# Fitting a nanobody to a Malassezia ACB domain

How does a binder cover a surface where oily side chains sit among polar and charged ones? Burying a leucine sheds water favorably, but burying a glutamine or threonine costs hydrogen bonds that need replacing. This largely helical site on an ACB domain-containing protein from Malassezia poses both problems. All structures and binding effects described here come from computation, and none was measured in a laboratory.

The target sequence is: MSDAQFQKAVEIIRNLPKNSPAKVTQAQQLKFYSLYKQATEGDCNTQRPGMLDLTGRAKWDAWNKVKGMSGEQAKKEYVDTFFEVFEPLKDDAEFAKYFEEIKNVA

The starting binder, a nanobody of 116 residues, is: QVQLQESGGGLVQPGGSLRLSCAASGDLSDFFAMGWYRQSPGKQRELVATITSDGITPHVYSVKGRFTISRENAKNAWYLQMNSLKPEDTGVYYCHAENLMFYDSWGQGTQVTVSS

Predicted starting complex, target first:
């Protein structure tokens, strides 16, 4: 559907201010990561990282779990996840603006 | 946008000790893992110690218990205690922090030289 909405949501997440009120749990971080990778690179096709790379293993496992999801579905779910995760901040001035920015792209 | 700065590097004789410090400017609350890597000339950067947000510090065989990582949340800092240093430990040591999405940050590196 709208690649522009996906790209805007990714841009916002990458540029969140360092003192942002947003609290993104580790599970939510992995959900964003996995959907981004599926949307941009497709199915996980790399080796699982070694045991010492705990971050890489968690990321790989999350990406591997969405194997088979289409890129278009992954983009849609990324945007849906953005609205779900940040809904508690809907009345924050910055986040209200982010929501409108995503909604207003075609 | 977390900036990391290492300190404590230098020249040390074999068998000696150094303590490296990494100070972060910015919020680390979203970060999953913090750690130390090293790079010797002509080699790839390698992990030497890591600590997760919940305090897990897996053993890294290449340093065989000679290096200990710790953190000081109140100062937004973590440390690498290096004991029983060997010439093969010579290299540039980088502190690193990462979350479970896209963001990671590297320090500029500090030189550790173990002269024989």

Numbering runs sequentially along each chain rather than following an antibody scheme. Mutations are always in the binder, mostly in its binding loops, CDR1, CDR2 and CDR3. Each step modifies the current lead, the best design so far, and is judged against it.

## Along CDR1

What happens with A33L, which enlarges an alanine that only grazes the target's T55? Computed binding goes down sharply. No reliable bound arrangement emerges, perhaps because leucine is too bulky and greasy to sit beside the threonine hydroxyl.

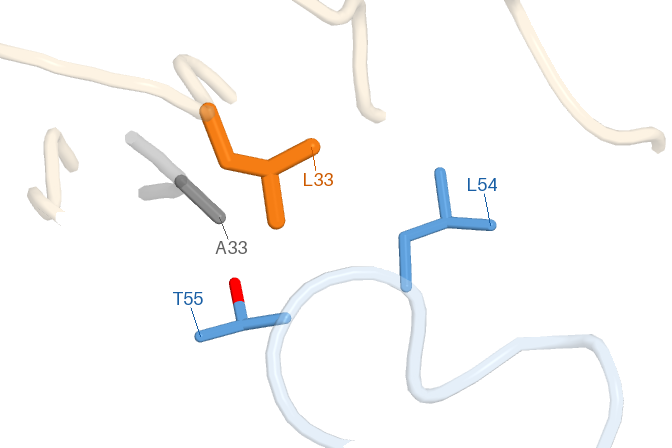
A33L is shown near the target's L54 and T55, with the old side chain gray, the new one orange and target residues blue. Dashes in these pictures mark polar contacts in a single prediction; the discussion ignores those that don't recur across predictions.

How about D27Q, which neutralizes an aspartate that has no lasting contact with the target? Computed binding again goes far down, and the nanobody's placement becomes uncertain. The contacts do not explain this, though the aspartate might help shape CDR1.

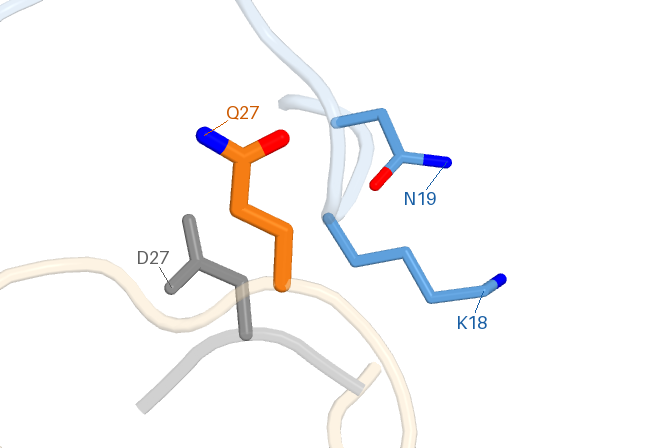
D27Q is shown with the target's K18 and N19.

## CDR2 and CDR3 against the target

The binder's P58 rests on the target's L52 and L54, while its E98 hydrogen-bonds to the target's T55 and lies near the like-charged D53. What does P58Y/E98D do? It sends computed binding steeply down, leaving no dependable model of the complex. Tyrosine may crowd the leucines, or the shorter aspartate may fall short of T55; the step cannot separate these possibilities.

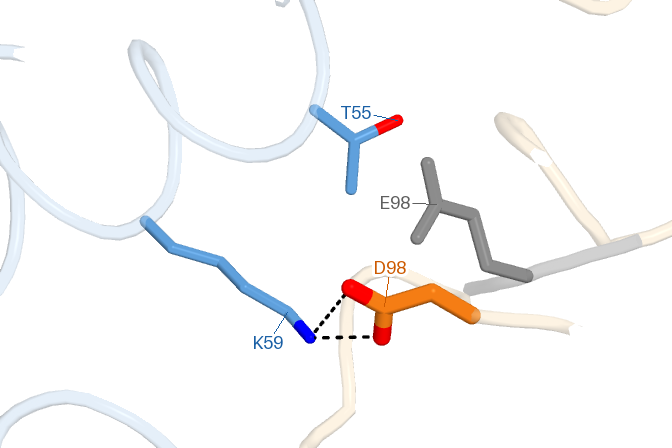
E98D is shown with the target's T55 and K59.

How does F32Y/S53I/M101V fare? The binder's F32 lies against the target's Q26, L54 and T55, its S53 hydrogen-bonds to Q26, and its M101 touches the target's I13, Q29 and F32, with a backbone hydrogen bond to K59. Computed binding goes down heavily, and no clear binding position remains. Isoleucine cannot replace serine's hydroxyl, but either of the other mutations could also be responsible.

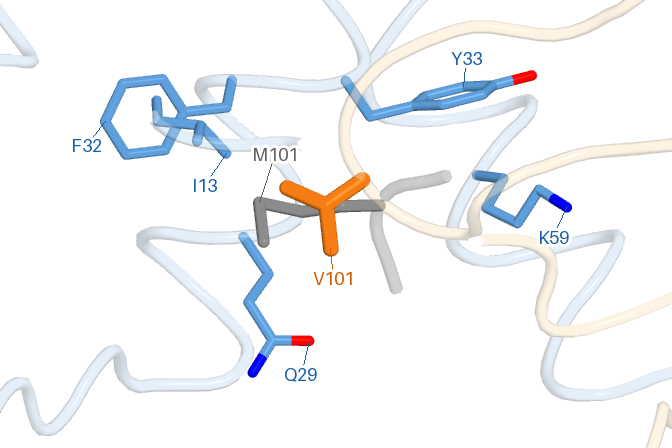
M101V is shown among the target's I13, Q29, F32, Y33 and K59.

Next comes T52I/F102L, where the binder's T52 leans on the target's L54 and its F102 on the target's R14 and Y36. How do aliphatic replacements compare? Computed binding goes a long way down, with no trustworthy fit. A hydroxyl and an aromatic ring disappear together, so the cause is ambiguous.

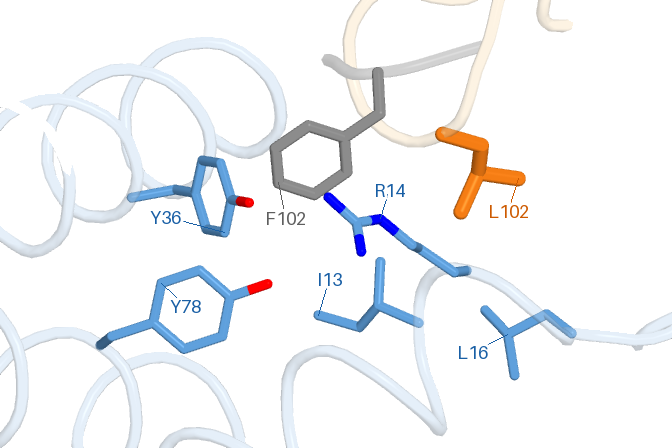
F102L, laid onto the earlier design's pose, is shown with the target's I13, R14, L16, Y36 and Y78.

What about T52I alone, changing just the threonine beside the target's L54? Computed binding still goes down drastically, and the complex is poorly defined. This mutation could therefore account for the previous result by itself. Although a neighboring leucine seems to invite more grease, threonine's small size or its hydroxyl may matter more.

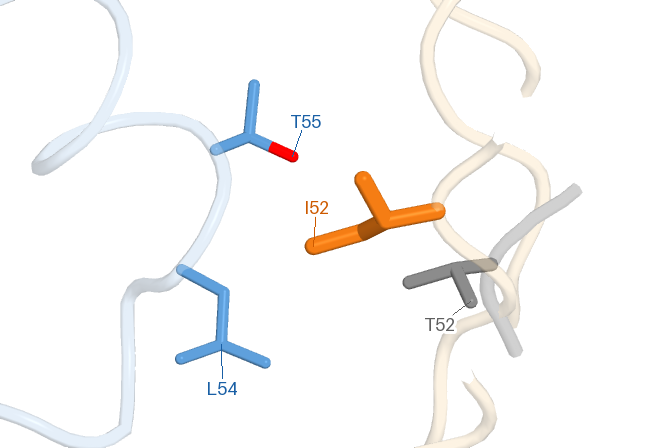
T52I is shown beside the target's L54 and T55.

Now take E98I/M101I, replacing the glutamate bonded to the target's T55 and the methionine lying on the target's I13, Q29 and F32. Which way does it go? Down, and by a wide margin: computed binding suffers and no convincing complex forms. Any repulsion from the target's D53 would vanish, but so would the side-chain hydrogen bond to T55, a plausible though unisolated cause.

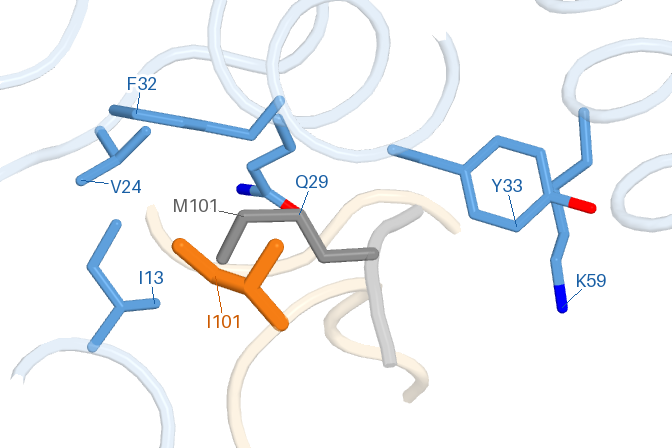
M101I is shown among the target's I13, V24, Q29, F32, Y33 and K59.

## Lightly touching positions and their companions

The binder's G26 has no persistent target contact, and its N99 just brushes the target's Q29, T55 and K59. What follows from G26L/N99L? Computed binding goes down severely, without a settled docking position. The loops may need glycine's backbone freedom, asparagine's polar amide, or both.

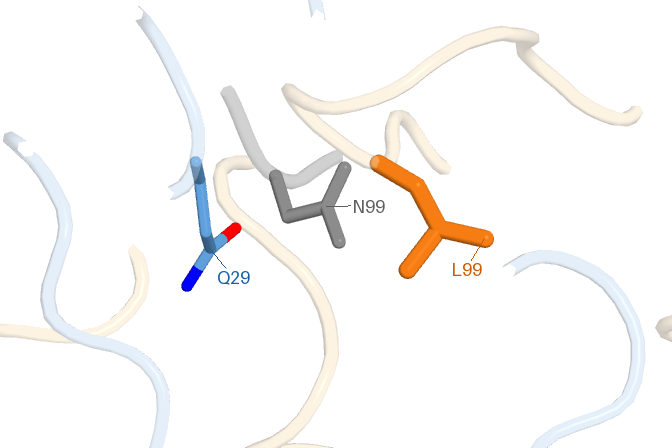
N99L is shown next to the target's Q29.

And N99A alone, which trims that same lightly touching asparagine? Computed binding goes far down here too, and the fit is unresolved. Since alanine is unlikely to crowd anything, the missing amide is the better suspect, perhaps because it supports CDR3 or suits the target's nearby Q29.

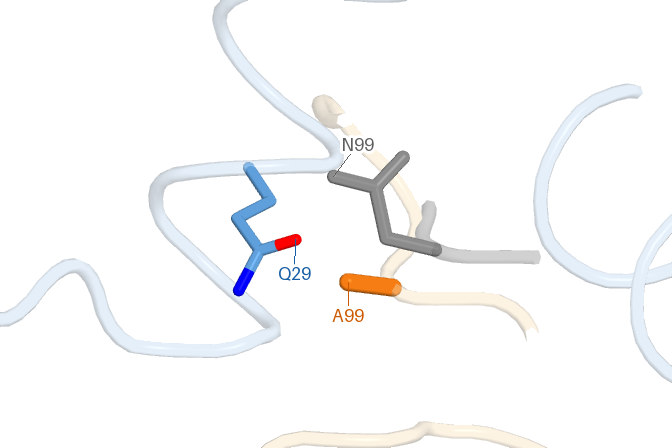
N99A is shown next to the target's Q29.

I56V/F102I shortens an isoleucine that skims the target's L54 and replaces the ring lying on the target's R14 and Y36. What is the effect? A large one, with computed binding going down and no credible placement. Losing the flat ring seems a bigger disturbance than losing a methyl group, but neither mutation is tested alone.

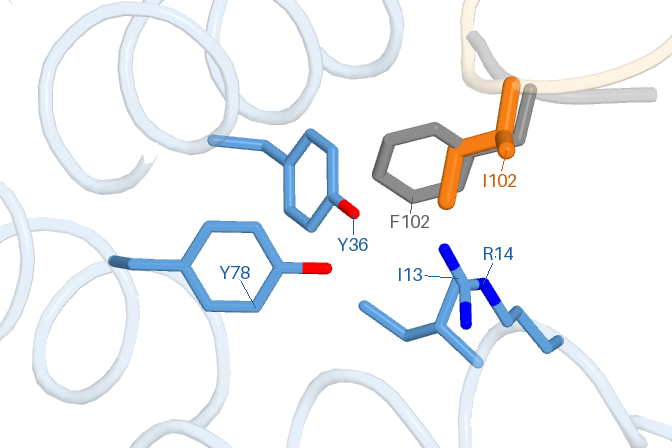
F102I is shown with the target's I13, R14, Y36 and Y78.

What does A33S do, adding a hydroxyl to the alanine at the edge of the target's T55? Computed binding goes up, and this design becomes the current lead. The new serine hydrogen-bonds to T55. Elsewhere, the binder's F102 gains contact with the target's Y33, while the binder's F32 loses contact with Q26. Serine probably succeeds where leucine does not because it offers a polar partner with little added bulk.

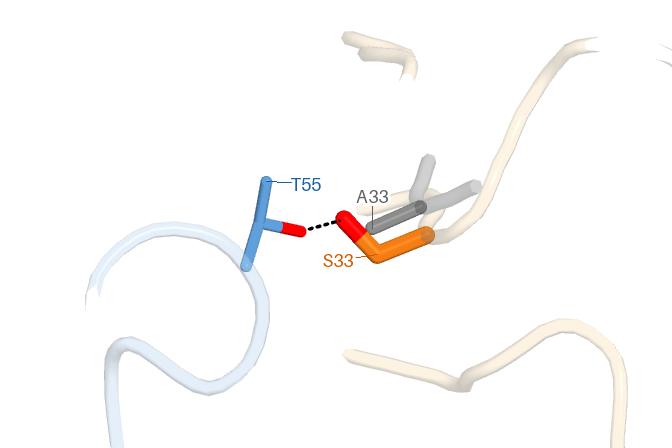
A33S is shown beside the target's T55.

## CDR3 and the neighboring loops

In the current lead, P58 touches the target's L52 and L54, N99 touches the target's Q29, and M101 meets the target's I13, Q29 and F32 while its backbone bonds to K59. Where does P58A/N99Q/M101I take the design? Computed binding goes up, and all three mutations are carried forward.

The binder's A58 keeps both leucine contacts, and its Q99 retains an amide but only brushes Q29. Its I101 nestles against the target's Q29, F32 and Y33, with the backbone now bonding to Q29. The binder's F102 leaves R14 and Y33 and lies against the target's I13, L16, V24 and Q29. The binder's Q1, F31 and F32 gain contacts with the target's K18, Q26 and A58, respectively, and its E98 is no longer close to D53. This reseating may explain the gain, though no single mutation can claim it. Evidently M101I is acceptable in this company, despite its earlier showing with E98I.

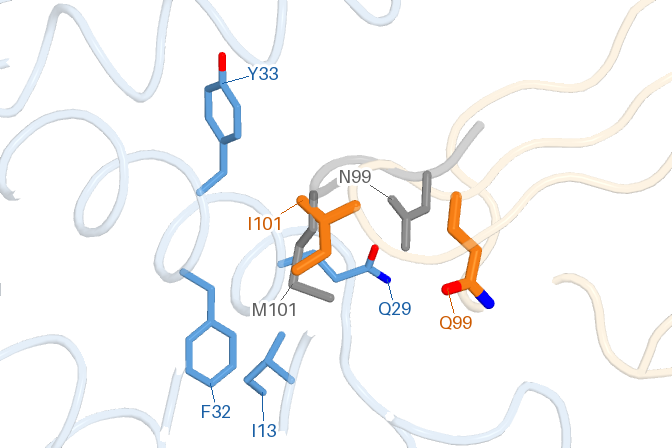
M101I and N99Q are shown with the target's I13, Q29, F32 and Y33.

The binder's L100 sits against the target's Q26, Q29 and L30, with backbone hydrogen bonds to Q29 and K59, and its T52 still touches the target's L54. What comes of T52V/L100F? Computed binding goes down sharply, and the model loses a definite binding position. Valine is nearly threonine's size but lacks its hydroxyl, so the echo of T52I casts suspicion on that loss, without yet clearing the phenylalanine.

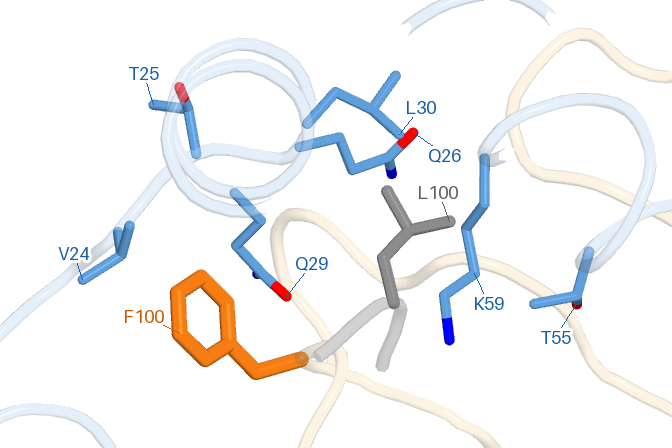
L100F, laid onto the earlier design's pose, is shown with the target's V24, T25, Q26, Q29, L30, T55 and K59.

How does S33G/F102Y/Y103A compare? It alters the serine bonded to the target's T55, the ring against the target's I13, L16, V24 and Q29, and a tyrosine resting on the target's K18. Computed binding goes down greatly, and the nanobody shifts on the target. The binder's G33 loses the hydrogen bond and its A103 makes no steady contact, while its Y102 moves onto the target's R14 and bonds to the L16 backbone. New framework contacts with the target's L52 apparently cannot compensate, and the blame cannot be assigned to one mutation.

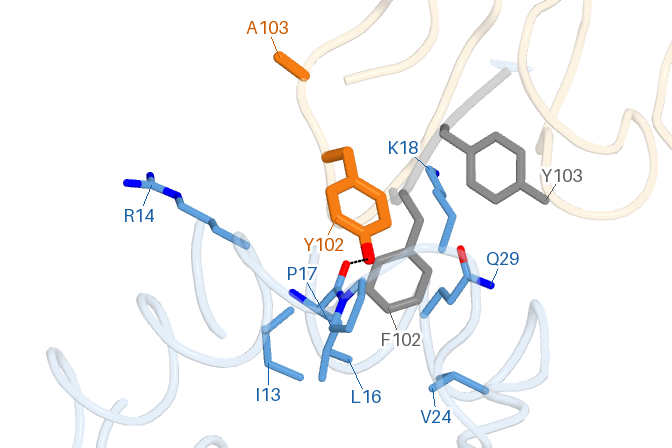
F102Y and Y103A are shown with the target's I13, R14, L16, P17, K18, V24 and Q29.

Consider D30S/L100F, changing an aspartate whose backbone bonds to the target's Q29 and the leucine against the target's Q26, Q29 and L30. What happens with this pairing? Computed binding goes up, and both mutations join the current lead. The backbone hydrogen bonds at both positions survive, and F100 extends its reach to the target's T55, A58 and K59. The binder's S29 backbone now bonds to the target's Q26 and its Q99 to Q29, although its F32 leaves L54. The larger ring plausibly fills the space between helices better, but D30S may contribute too. The result also points to T52V as the likelier problem in the earlier pair.

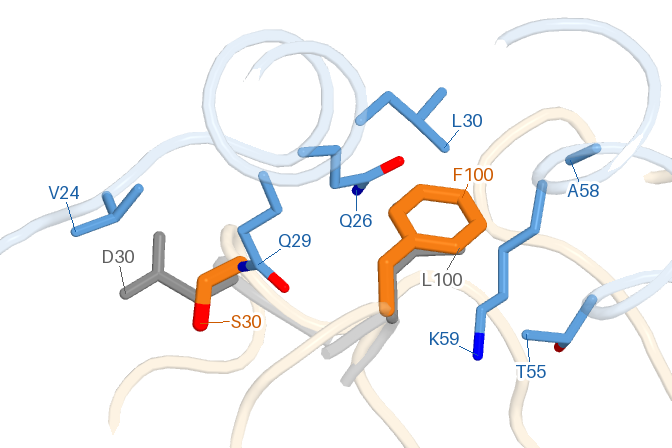
L100F and D30S are shown with the target's V24, Q26, Q29, L30, T55, A58 and K59.

What does F102V do to the contact between the binder's phenylalanine and the target's I13, L16, V24 and Q29? Computed binding goes far down, and no reliable complex remains. Valine is probably too short to span this mostly oily patch. Leucine, isoleucine and tyrosine here also appear only in weaker designs, though always alongside other mutations.

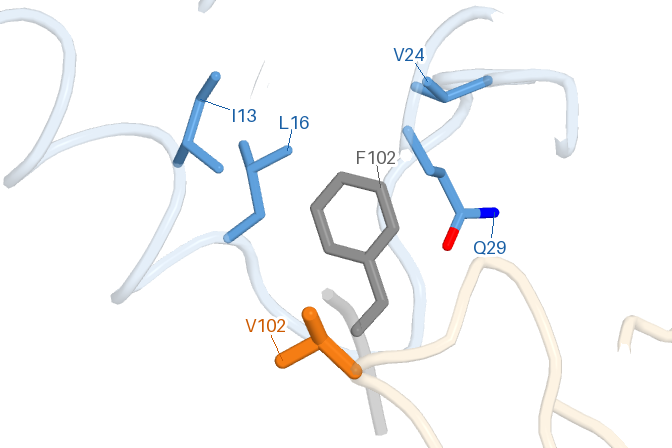
F102V, laid onto the earlier design's pose, is shown with the target's I13, L16, V24 and Q29.

## What this target asks of a binder

The best design carries D30S/A33S/P58A/N99Q/L100F/M101I. Its computed binding is far above that of the start, and its interface is modelled with confidence.

Its sequence is: QVQLQESGGGLVQPGGSLRLSCAASGDLSSFFSMGWYRQSPGKQRELVATITSDGITAHVYSVKGRFTISRENAKNAWYLQMNSLKPEDTGVYYCHAEQFIFYDSWGQGTQVTVSS

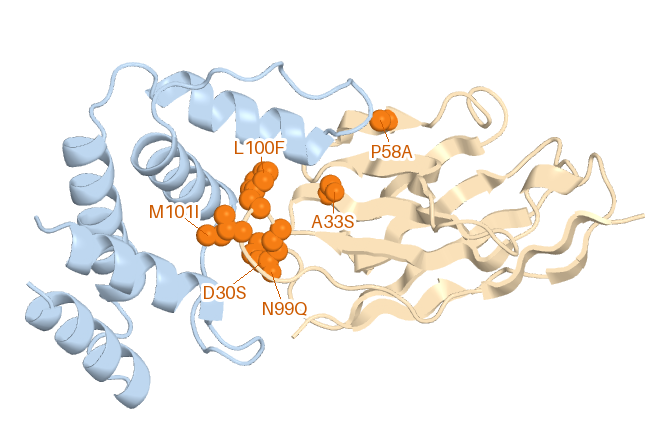
The whole final complex is shown with the target pale blue, the binder pale orange and side chains that differ from the start as orange spheres.

The predictions favor a hydrophobic run in CDR3: phenylalanine at binder position 100 between the target's Q26–L30 and T55–K59 stretches, isoleucine at 101 against the target's F32 and Y33, and phenylalanine at 102 over the target's I13, L16 and V24. At the rim, the binder's Y103 rests on the target's K18, and its I56 and small A58 cover the target's L52 and L54 patch.

They also favor polar partners for polar groups. The target's Q26 and Q29 bond to the backbone of CDR1, Q29 also to that of CDR3, and they are met by the binder's S53 and Q99, respectively. The target's T55 suits the binder's E98 and a small serine at position 33, although that serine's hydrogen bond is not a steady feature of the final model.

The changes to avoid, as far as these predictions go, are greasy replacements for the binder's T52, bulk at position 33, removal of the amide at 99 and shrinking of the ring at 102. The binder's D27 is also best kept, even though it makes no steady contact with the target.